The target is bacterial aspartate 1-decarboxylase.

Target sequence: MLRTLMTSKIHRATVTQADLHYVGSVTIDPVLTEAAGLVEHEQVTIVDIANGHRLTTYVIAGERGSGVIGINGAAAHLVSPGDLVIIMAYGQLDAAEVASHQPRVVHVDEDNRIVAIGEDGAQPVPGMPDQIDGRTSHGLR

Starting binder sequence: SREERELRARLAEQSQVVLRAGRREAEERLPPEEQEQAVREFEEGIEEYRAKRIERLRERLRAAQ

Folding the sequences together gives this model.
């Protein structure tokens, strides 16, 4: 029996663009999708934290290192630039895969730079002072 | 504040790059009669993004006071 499990999440990312005039998709910086284990054209569900709207679309690759998260097409009626979103993917896993499954959760800052992967939901670092950028208590995992 | 001025400068520079790319995409992919509106909507989206980024910084600075 196959079960549908969440396989990937990009948590509290900032939407950088929303555009009604393009084909329905989400443009994502490959740095983020690769860290989350997502591939181009993969189906994702996006939840907008600001308004609770939920939509399903597919990934296209944006400019690497740009931090881009662009909502394209009719979905731009639901999600505005600057909104925080959660981007999730699901996969169908057999019993052996379920037994060892670990979803990949990518946490980002306001510039969509990765600050943690696979961290439990406990504590991102609270607002950083001006002079302490780059000193995080989290190691790479 | 200094942090706010620095963020505004970074966002302004970033926005110019993004706007040029958005104009190019509209010219390449949309019929001429749709291009101006698409660019205006894109510009509005850029301003909305910048405003939200600034407001989040302000909230963070107030909480740290």
């Amino acid at each position: 029996m196959l079960r549908t499990l969440m396989t990937s999440k990009i948590h509290r990312a900032t939407v950088t663009q929303a555009d009604l005039h393009y084909v329905g998709s989400v443009t994502i910086d490959p740095v983020l999708t690769e860290a989350a284990g997502l591939v181009e054209h993969e189906q994702v569900t996006i939840v907008d934290i600001a308004n609770g709207h939920r939509l399903t679309t597919y990934v296209i690759a944006g400019e690497r290192g740009s931090g881009v998260i662009g909502i394209n097409g009719a979905a731009a009626h639901l999600v505005s630039p600057g909104d925080l979103v959660i981007i999730m993917a699901y996969g169908q896993l057999d019993a052996a895969e379920v037994a060892s499954h670990q979803p990949r959760v990518v946490h980002v800052d306001e510039d969509n730079r990765i600050v943690a992967i696979g961290e439990d939901g406990a504590q991102p670092v609270p607002g950083m002072p001006d002079q302490i950028d780059g000193r995080t208590s989290h190691g790479l995992r | 504040s200094r942090e706010e001025r620095e963020l505004r400068a970074r966002l302004a520079e970033q926005s110019q790059v993004v706007l040029r790319a958005g104009r190019r995409e509209a010219e390449e992919r949309l019929p001429p009669e749709e291009q101006e509106q698409a660019v205006r909507e894109f510009e509005e989206g850029i301003e909305e993004y910048r405003a939200k980024r600034i407001e989040r910084l302000r909230e963070r600075l107030r909480a740290a006071q």

All structures and outcomes here are computed predictions, unverified by experiment.

## Threonine in the second helix

True or false: the binder variant G45T would outperform the starting design. False, it is predicted to bind less well. The binder's Gly45 only grazes target Pro81, and with threonine there the model finds no reliable pose, so contacts cannot explain the loss. The starting design remains the baseline, the best design so far, on which each new variant is built.

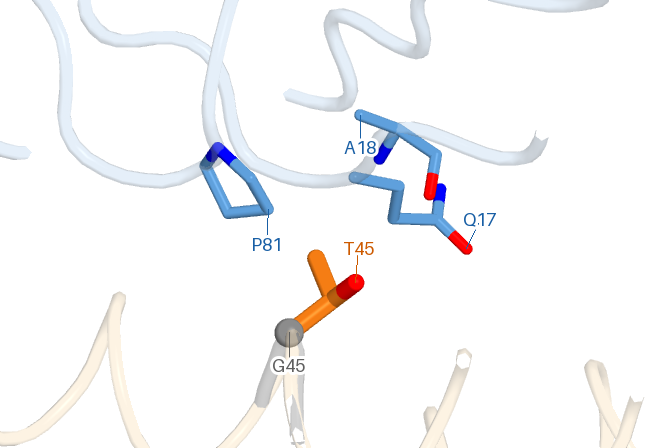
G45T overlaid on the earlier pose near target Gln17, Ala18 and Pro81, with the old residue gray, the new one orange and target residues blue. The close-ups each come from a single predicted structure, whose polar contacts are dashed; the text counts only contacts that most of the models share.

## Alanine with lysine

Could G45A/R60K weaken the interaction? Yes, the model expects it to. In the baseline, binder Arg60 forms a salt bridge with target Glu110. Lysine keeps the charge and alanine adds only a methyl group, yet the variant cannot be placed with confidence. Either change could be responsible.

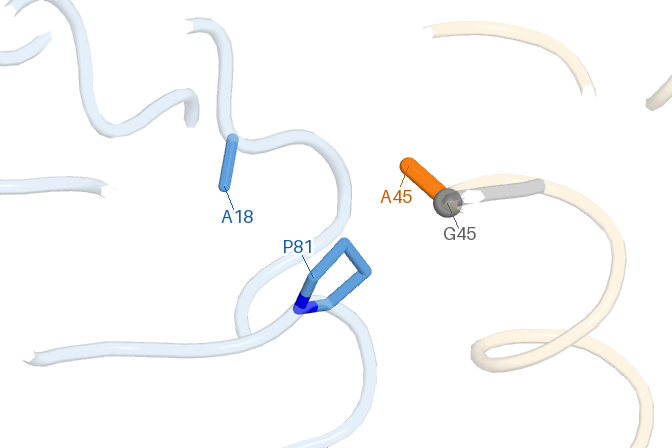
G45A overlaid on the earlier pose, beside target Ala18 and Pro81.

## Leucine in the first helix

Might V18L be expected to bind more poorly? No, it is predicted to bind far better. Binder Val18 just brushes target Gln17, whereas leucine packs against target Thr16 and Val68, probably because its longer nonpolar side chain can reach them. Binder Gln14 also gains a hydrogen bond to the backbone of target Ser66. This variant becomes the baseline.

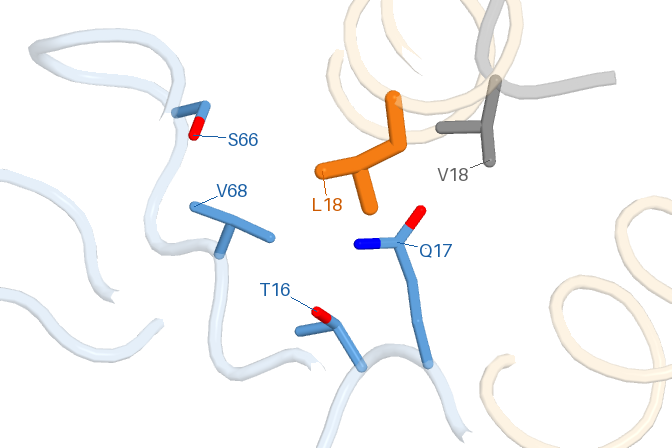
V18L with target Thr16, Gln17, Ser66 and Val68.

## Threonine alongside Leu18

Would G45T outperform the baseline now that the binder carries Leu18? No, predicted binding is far worse. Binder Gly45 lightly touches target Thr16 and Pro81, and threonine again leaves the pose uncertain. Better packing on the first helix is apparently not enough to accommodate it.

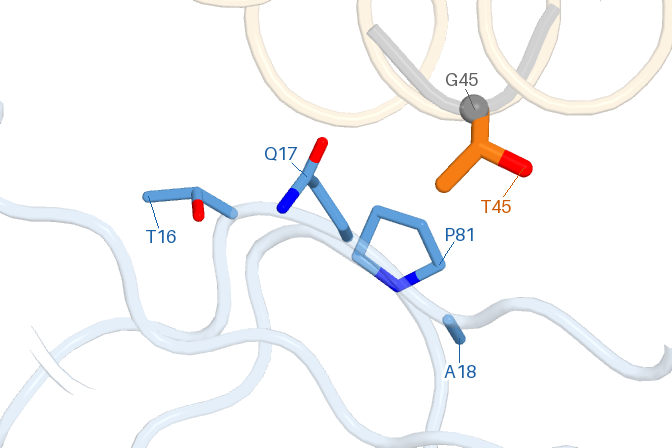
G45T overlaid on the earlier pose, near target Thr16, Gln17, Ala18 and Pro81.

## Isoleucine with tyrosine

Could G45I/R53Y weaken the interaction? Yes, the predicted loss is large. Binder Arg53 forms a salt bridge with target Asp111 and a hydrogen bond to the backbone of target Glu110. Tyrosine lacks the charge suited to that acidic loop, while isoleucine adds bulk at position 45. No dependable pose emerges, and the two effects cannot be separated.

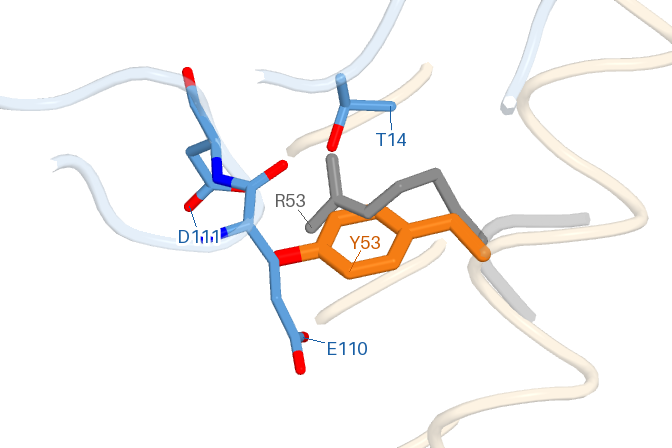
R53Y overlaid on the earlier pose, with target Thr14, Glu110 and Asp111.

## Tryptophan at position 25

Might E25W bind more poorly? Yes, poorer binding is expected. Binder Glu25 scarcely reaches target Tyr22, and tryptophan does pack against it. However, the backbone of binder Ala26 loses its hydrogen bond to that same tyrosine, so the large ring may cost more than it adds.

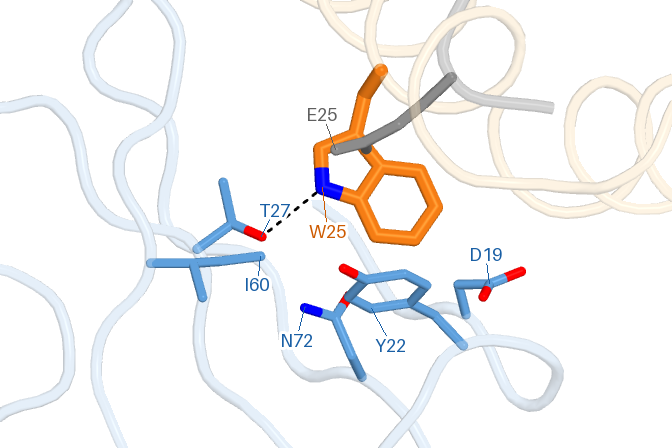
E25W among target Asp19, Tyr22, Thr27, Ile60 and Asn72.

## Proline with lysine

True or false: E25P/E41K would beat the baseline. False, it is predicted to underperform. Binder Glu41 hydrogen-bonds to target His21, but neither new residue keeps a steady target contact. Despite some gains elsewhere, binder Arg24 loses its salt bridge to target Glu63, and binder Gln14 its bond to target Ser66. These polar losses may outweigh the gains.

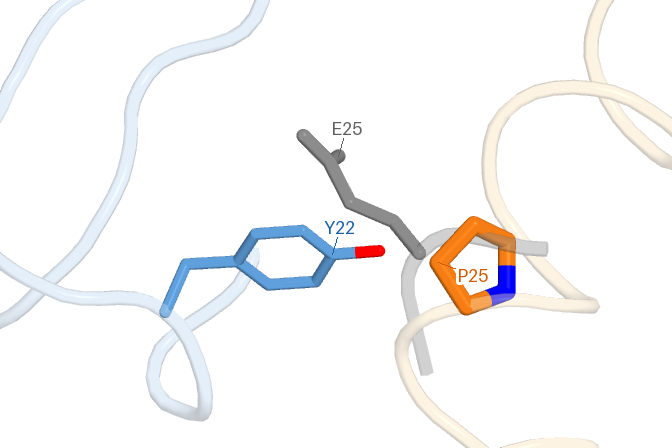
E25P beside target Tyr22.

## Lysine at position 53

Could R53K weaken the interaction? Yes, the model suggests a severe weakening. Lysine stays positive but is shorter and lacks arginine's broad, hydrogen-bonding guanidinium group. Charge alone seems insufficient to hold target Glu110 and Asp111, although there is no trustworthy pose to confirm this.

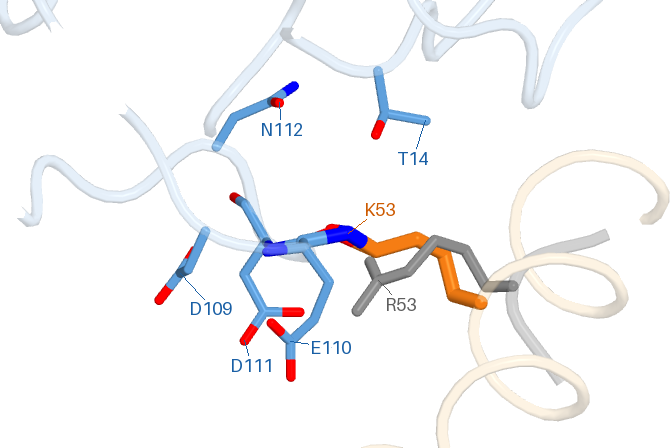
R53K with target Thr14, Asp109, Glu110, Asp111 and Asn112.

## Proline alone

Might E25P by itself bind more poorly? Yes, much poorer binding is expected. Proline rests against target Tyr22, but the binder shifts, its Ala26 and Leu30 lose their contacts with that tyrosine, and its Arg24 parts from target Glu63. Proline cannot donate a backbone hydrogen bond and may distort the first helix. Why the loss is smaller alongside E41K is unclear.

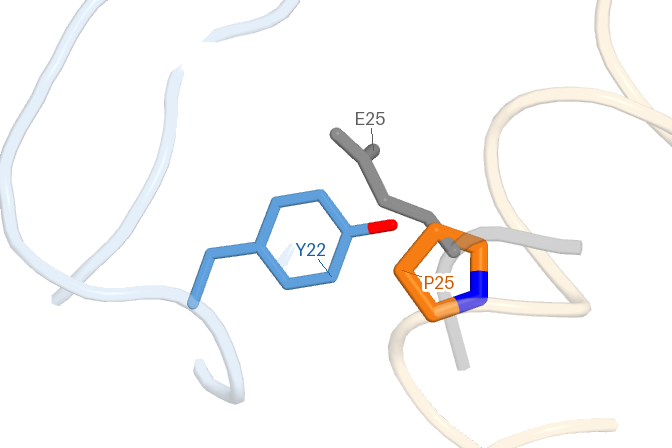
E25P as a single change, next to target Tyr22.

## Glutamine at position 52

Would K52Q outperform the baseline? No, it is predicted to fall far short. Binder Lys52 packs against target Gly82 and forms a salt bridge with target Asp83. Neutral glutamine keeps only the packing, which suggests that the charge matters. Farther off, binder Leu18 loses target Thr16, and binder Tyr49 loses target Pro81.

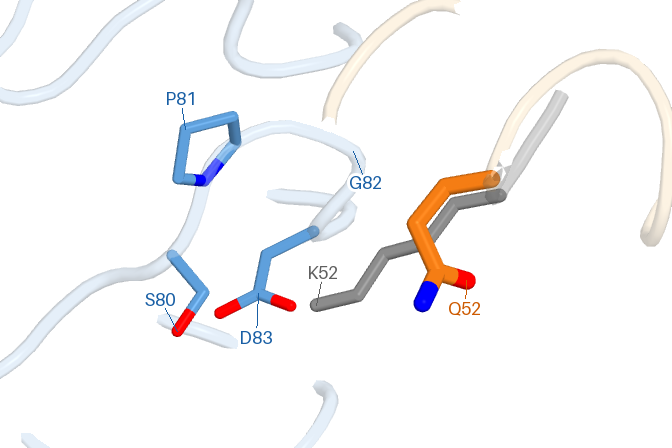
K52Q with target Ser80, Pro81, Gly82 and Asp83.

## Rings at positions 56 and 60

Could R56Y/R60H weaken the interaction? Yes, a steep drop is predicted. Binder Arg56 lies against target Leu84, and binder Arg60 pairs with target Glu110. Tyrosine and mostly neutral histidine remove positive charge that plausibly suits this acidic region, but the pose is unresolved and neither change is tested alone.

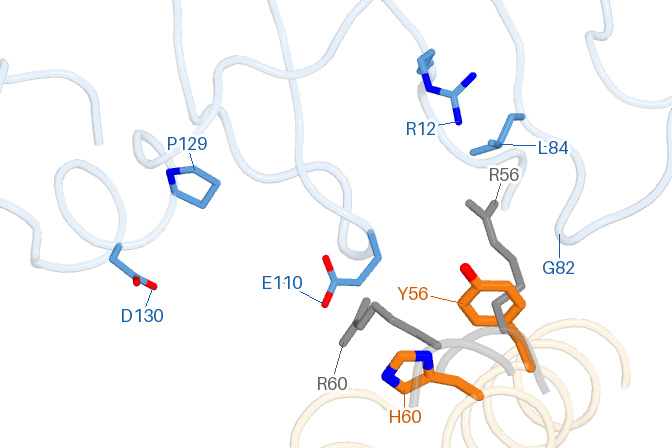
R56Y/R60H with target residues including Arg12, Gly82, Leu84 and Glu110.

## Aspartate with threonine

Might F42D/E48T bind more poorly? Yes, far poorer binding is expected. Binder Phe42 covers target Gln17 and Asp19, while binder Glu48 leans on target Pro81. Aspartate would replace a broad ring with a negative charge near another, and threonine shortens the reach at position 48. Without a reliable pose, both explanations remain tentative.

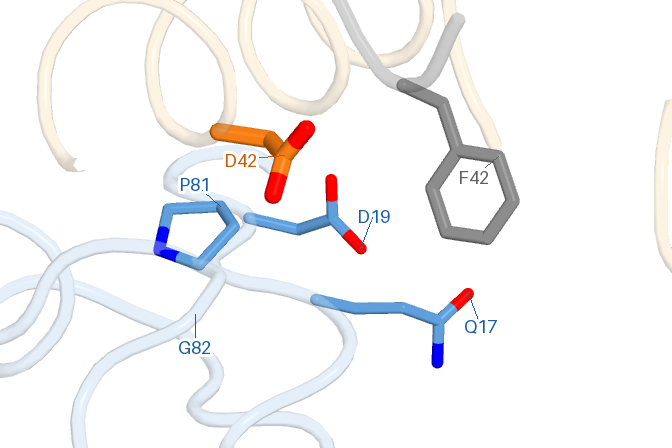
F42D overlaid on the earlier pose, with target Gln17, Asp19, Pro81 and Gly82.

## Tyrosine in the connecting loop

True or false: L30Y would outperform the baseline. True, it is predicted to bind better. Binder Leu30 sits against target His21 and Tyr22. Tyrosine instead packs against target His21 and Asp19 and hydrogen-bonds to the aspartate, which also gains a salt bridge from binder Arg29. These additions appear to outweigh lost hydrogen bonds to target Ser66 and Tyr22. The baseline now carries V18L/L30Y.

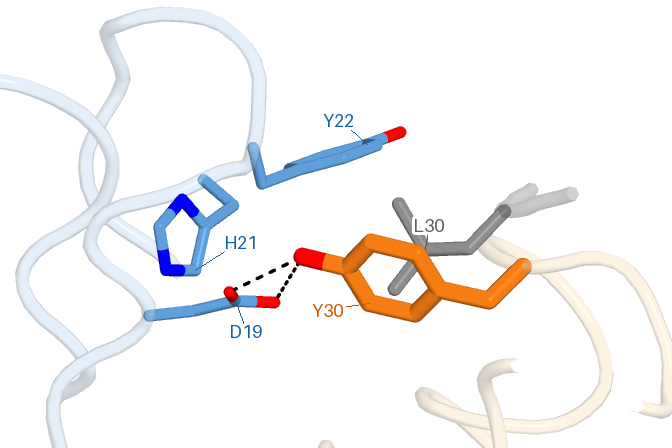
L30Y with target Asp19, His21 and Tyr22.

## Threonine alongside Tyr30

Could G45T weaken the interaction in this new baseline? Yes, the modelled weakening is large. Where glycine skims target Thr16 and Pro81, threonine finds no lasting contact. The binder shifts, its Tyr49 leaves target Gly82, and its Lys52 loses a hydrogen bond to the backbone of target Pro81. In this setting, the added side chain seems to unseat the helix.

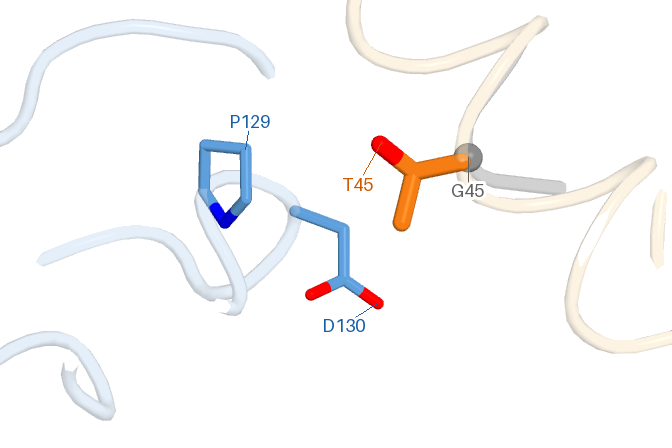
G45T with the old binder overlaid on the new pose, near target Pro129 and Asp130.

## Threonine at position 52

Might K52T bind more poorly? Yes, weaker binding is predicted. Threonine still touches target Gly82 but gives up lysine's salt bridge to target Asp83 and its bond to the backbone of target Pro81. As with glutamine, packing seems unable to replace a long, positive side chain.

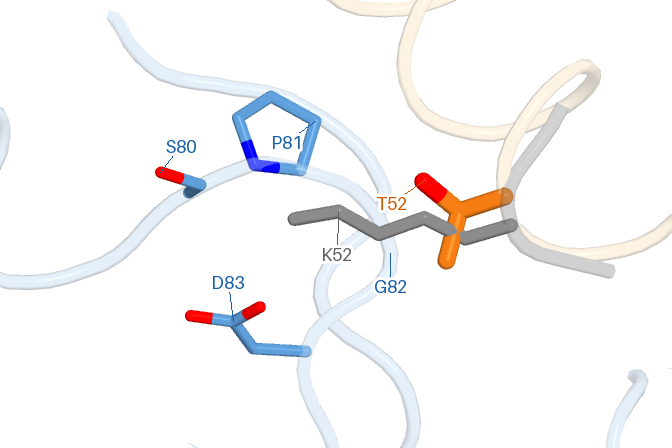
K52T beside target Ser80, Pro81, Gly82 and Asp83.

## Lysine at position 29

Would R29K beat the baseline? No, it is expected to do far worse. Binder Arg29 reaches across the target to form a salt bridge with Asp19, hydrogen-bond to Thr27 and Asn72, and pack against Tyr22. Lysine retains only the packing, probably because its single amino group cannot span the partners that a guanidinium group can.

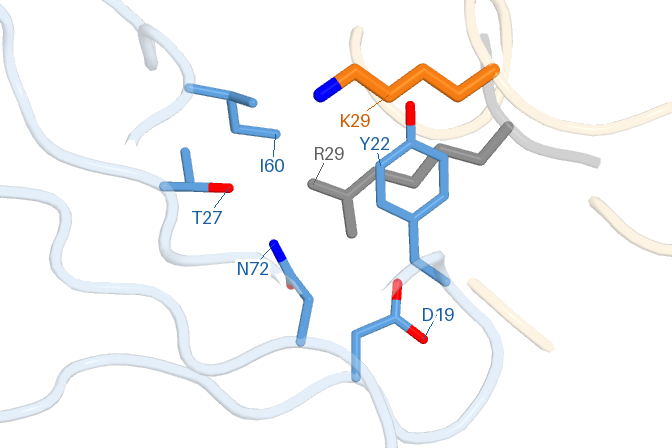
R29K among target Asp19, Tyr22, Thr27, Ile60 and Asn72.

## Glutamate at position 29

Could R29E weaken the interaction? Yes, predicted binding falls sharply. Glutamate likewise keeps only the contact with target Tyr22, and binder Glu25 now sits close to the like charge of target Asp19. Repulsion may contribute, but since lysine also fares badly, losing arginine's polar network is the likelier common cause.

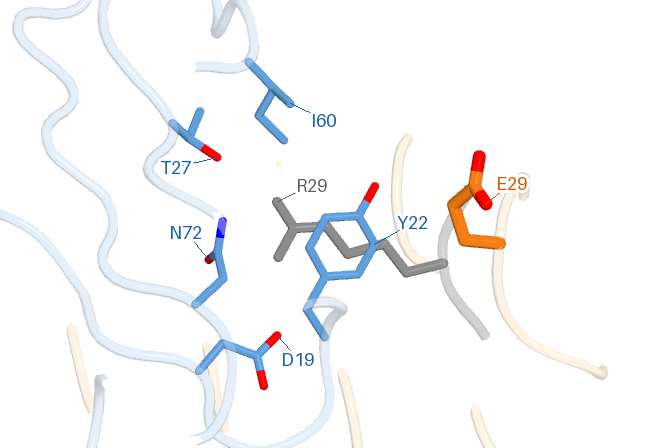
R29E with target Asp19, Tyr22, Thr27, Ile60 and Asn72.

## Neighboring lysines

Might R29K/Y30K bind more poorly? Yes, much weaker binding is expected. Binder Lys29 merely packs against target Tyr22, and binder Lys30 hardly reaches target His21, so neither holds target Asp19. Because R29K alone already brings a large predicted loss, the share due to Y30K is unknown.

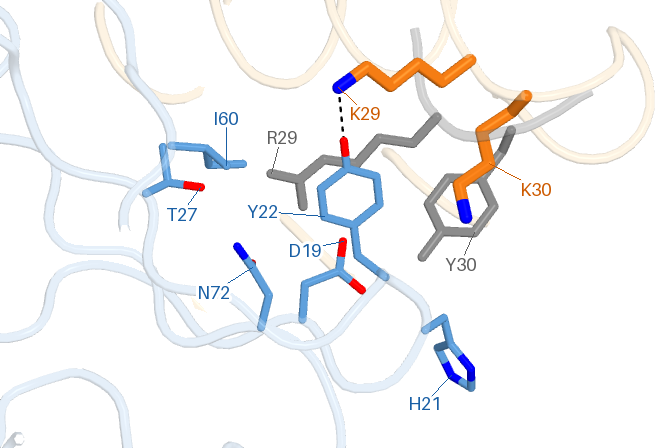
R29K/Y30K with target residues including Asp19, His21, Tyr22, Thr27 and Asn72.

## Asparagine with threonine

True or false: E41N/G45T would outperform the baseline. True, it is predicted to do so by a wide margin. In the baseline, binder Glu41 lies near target Asp19, which is also negative. Asparagine removes that charge and hydrogen-bonds to the backbone of target Ala18. Binder Thr45 now bonds to the same residue's backbone and nestles against target Gln17, Ala18 and Pro81, while binder Ile46 gains contact with target Gln17.

G45T alone is strongly disfavored on the same baseline, so asparagine may let the helix settle where threonine fits. E41N is not tested alone, which leaves each change's share of the gain open. Both are kept.

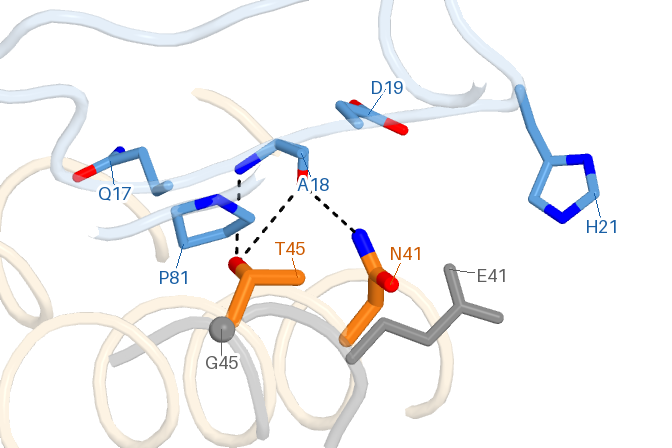
E41N/G45T with target Gln17, Ala18, Asp19, His21 and Pro81.

## What the target wants

The best design overall carries V18L/L30Y/E41N/G45T. It is predicted to bind far better than the start, with a confidently modelled interface.

Its sequence: SREERELRARLAEQSQVLLRAGRREAEERYPPEEQEQAVRNFEETIEEYRAKRIERLRERLRAAQ

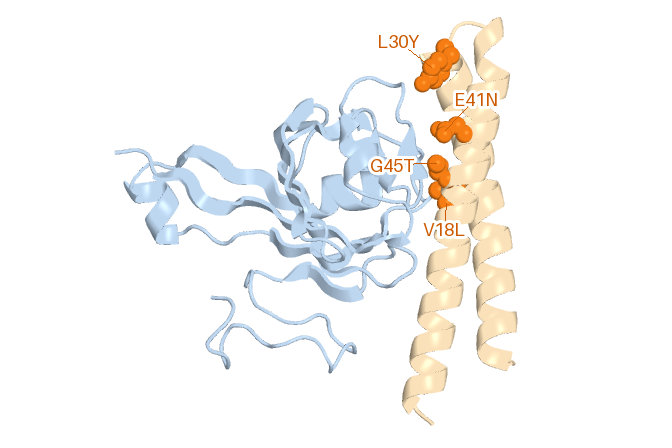
The whole final complex, with the target pale blue, the binder pale orange and side chains that differ from the start as orange spheres.

The predictions favor long, positive side chains facing the target's acidic residues. Binder Arg29 pairs with target Asp19, and binder Arg53 with target Glu110 and Asp111, and lysine substitutes poorly for either. Binder Lys52 suits target Asp83 better than the neutral residues tried. Binder Arg10, Arg24 and Arg60 add salt bridges, though their individual worth is untested.

For packing, the model prefers leucine at binder position 18, against target Thr16 and Val68, and tyrosine at 30, which also hydrogen-bonds to target Asp19. The rings of binder Phe42 and Tyr49 cover the target strand running from Thr14 to Asp19. Small, neutral, polar residues at binder positions 41 and 45, introduced together, engage that strand's backbone.

The predictions argue against proline or tryptophan at binder position 25, against giving up the salt bridges at 29, 52 and 53, and against threonine at 45 while glutamate remains at 41.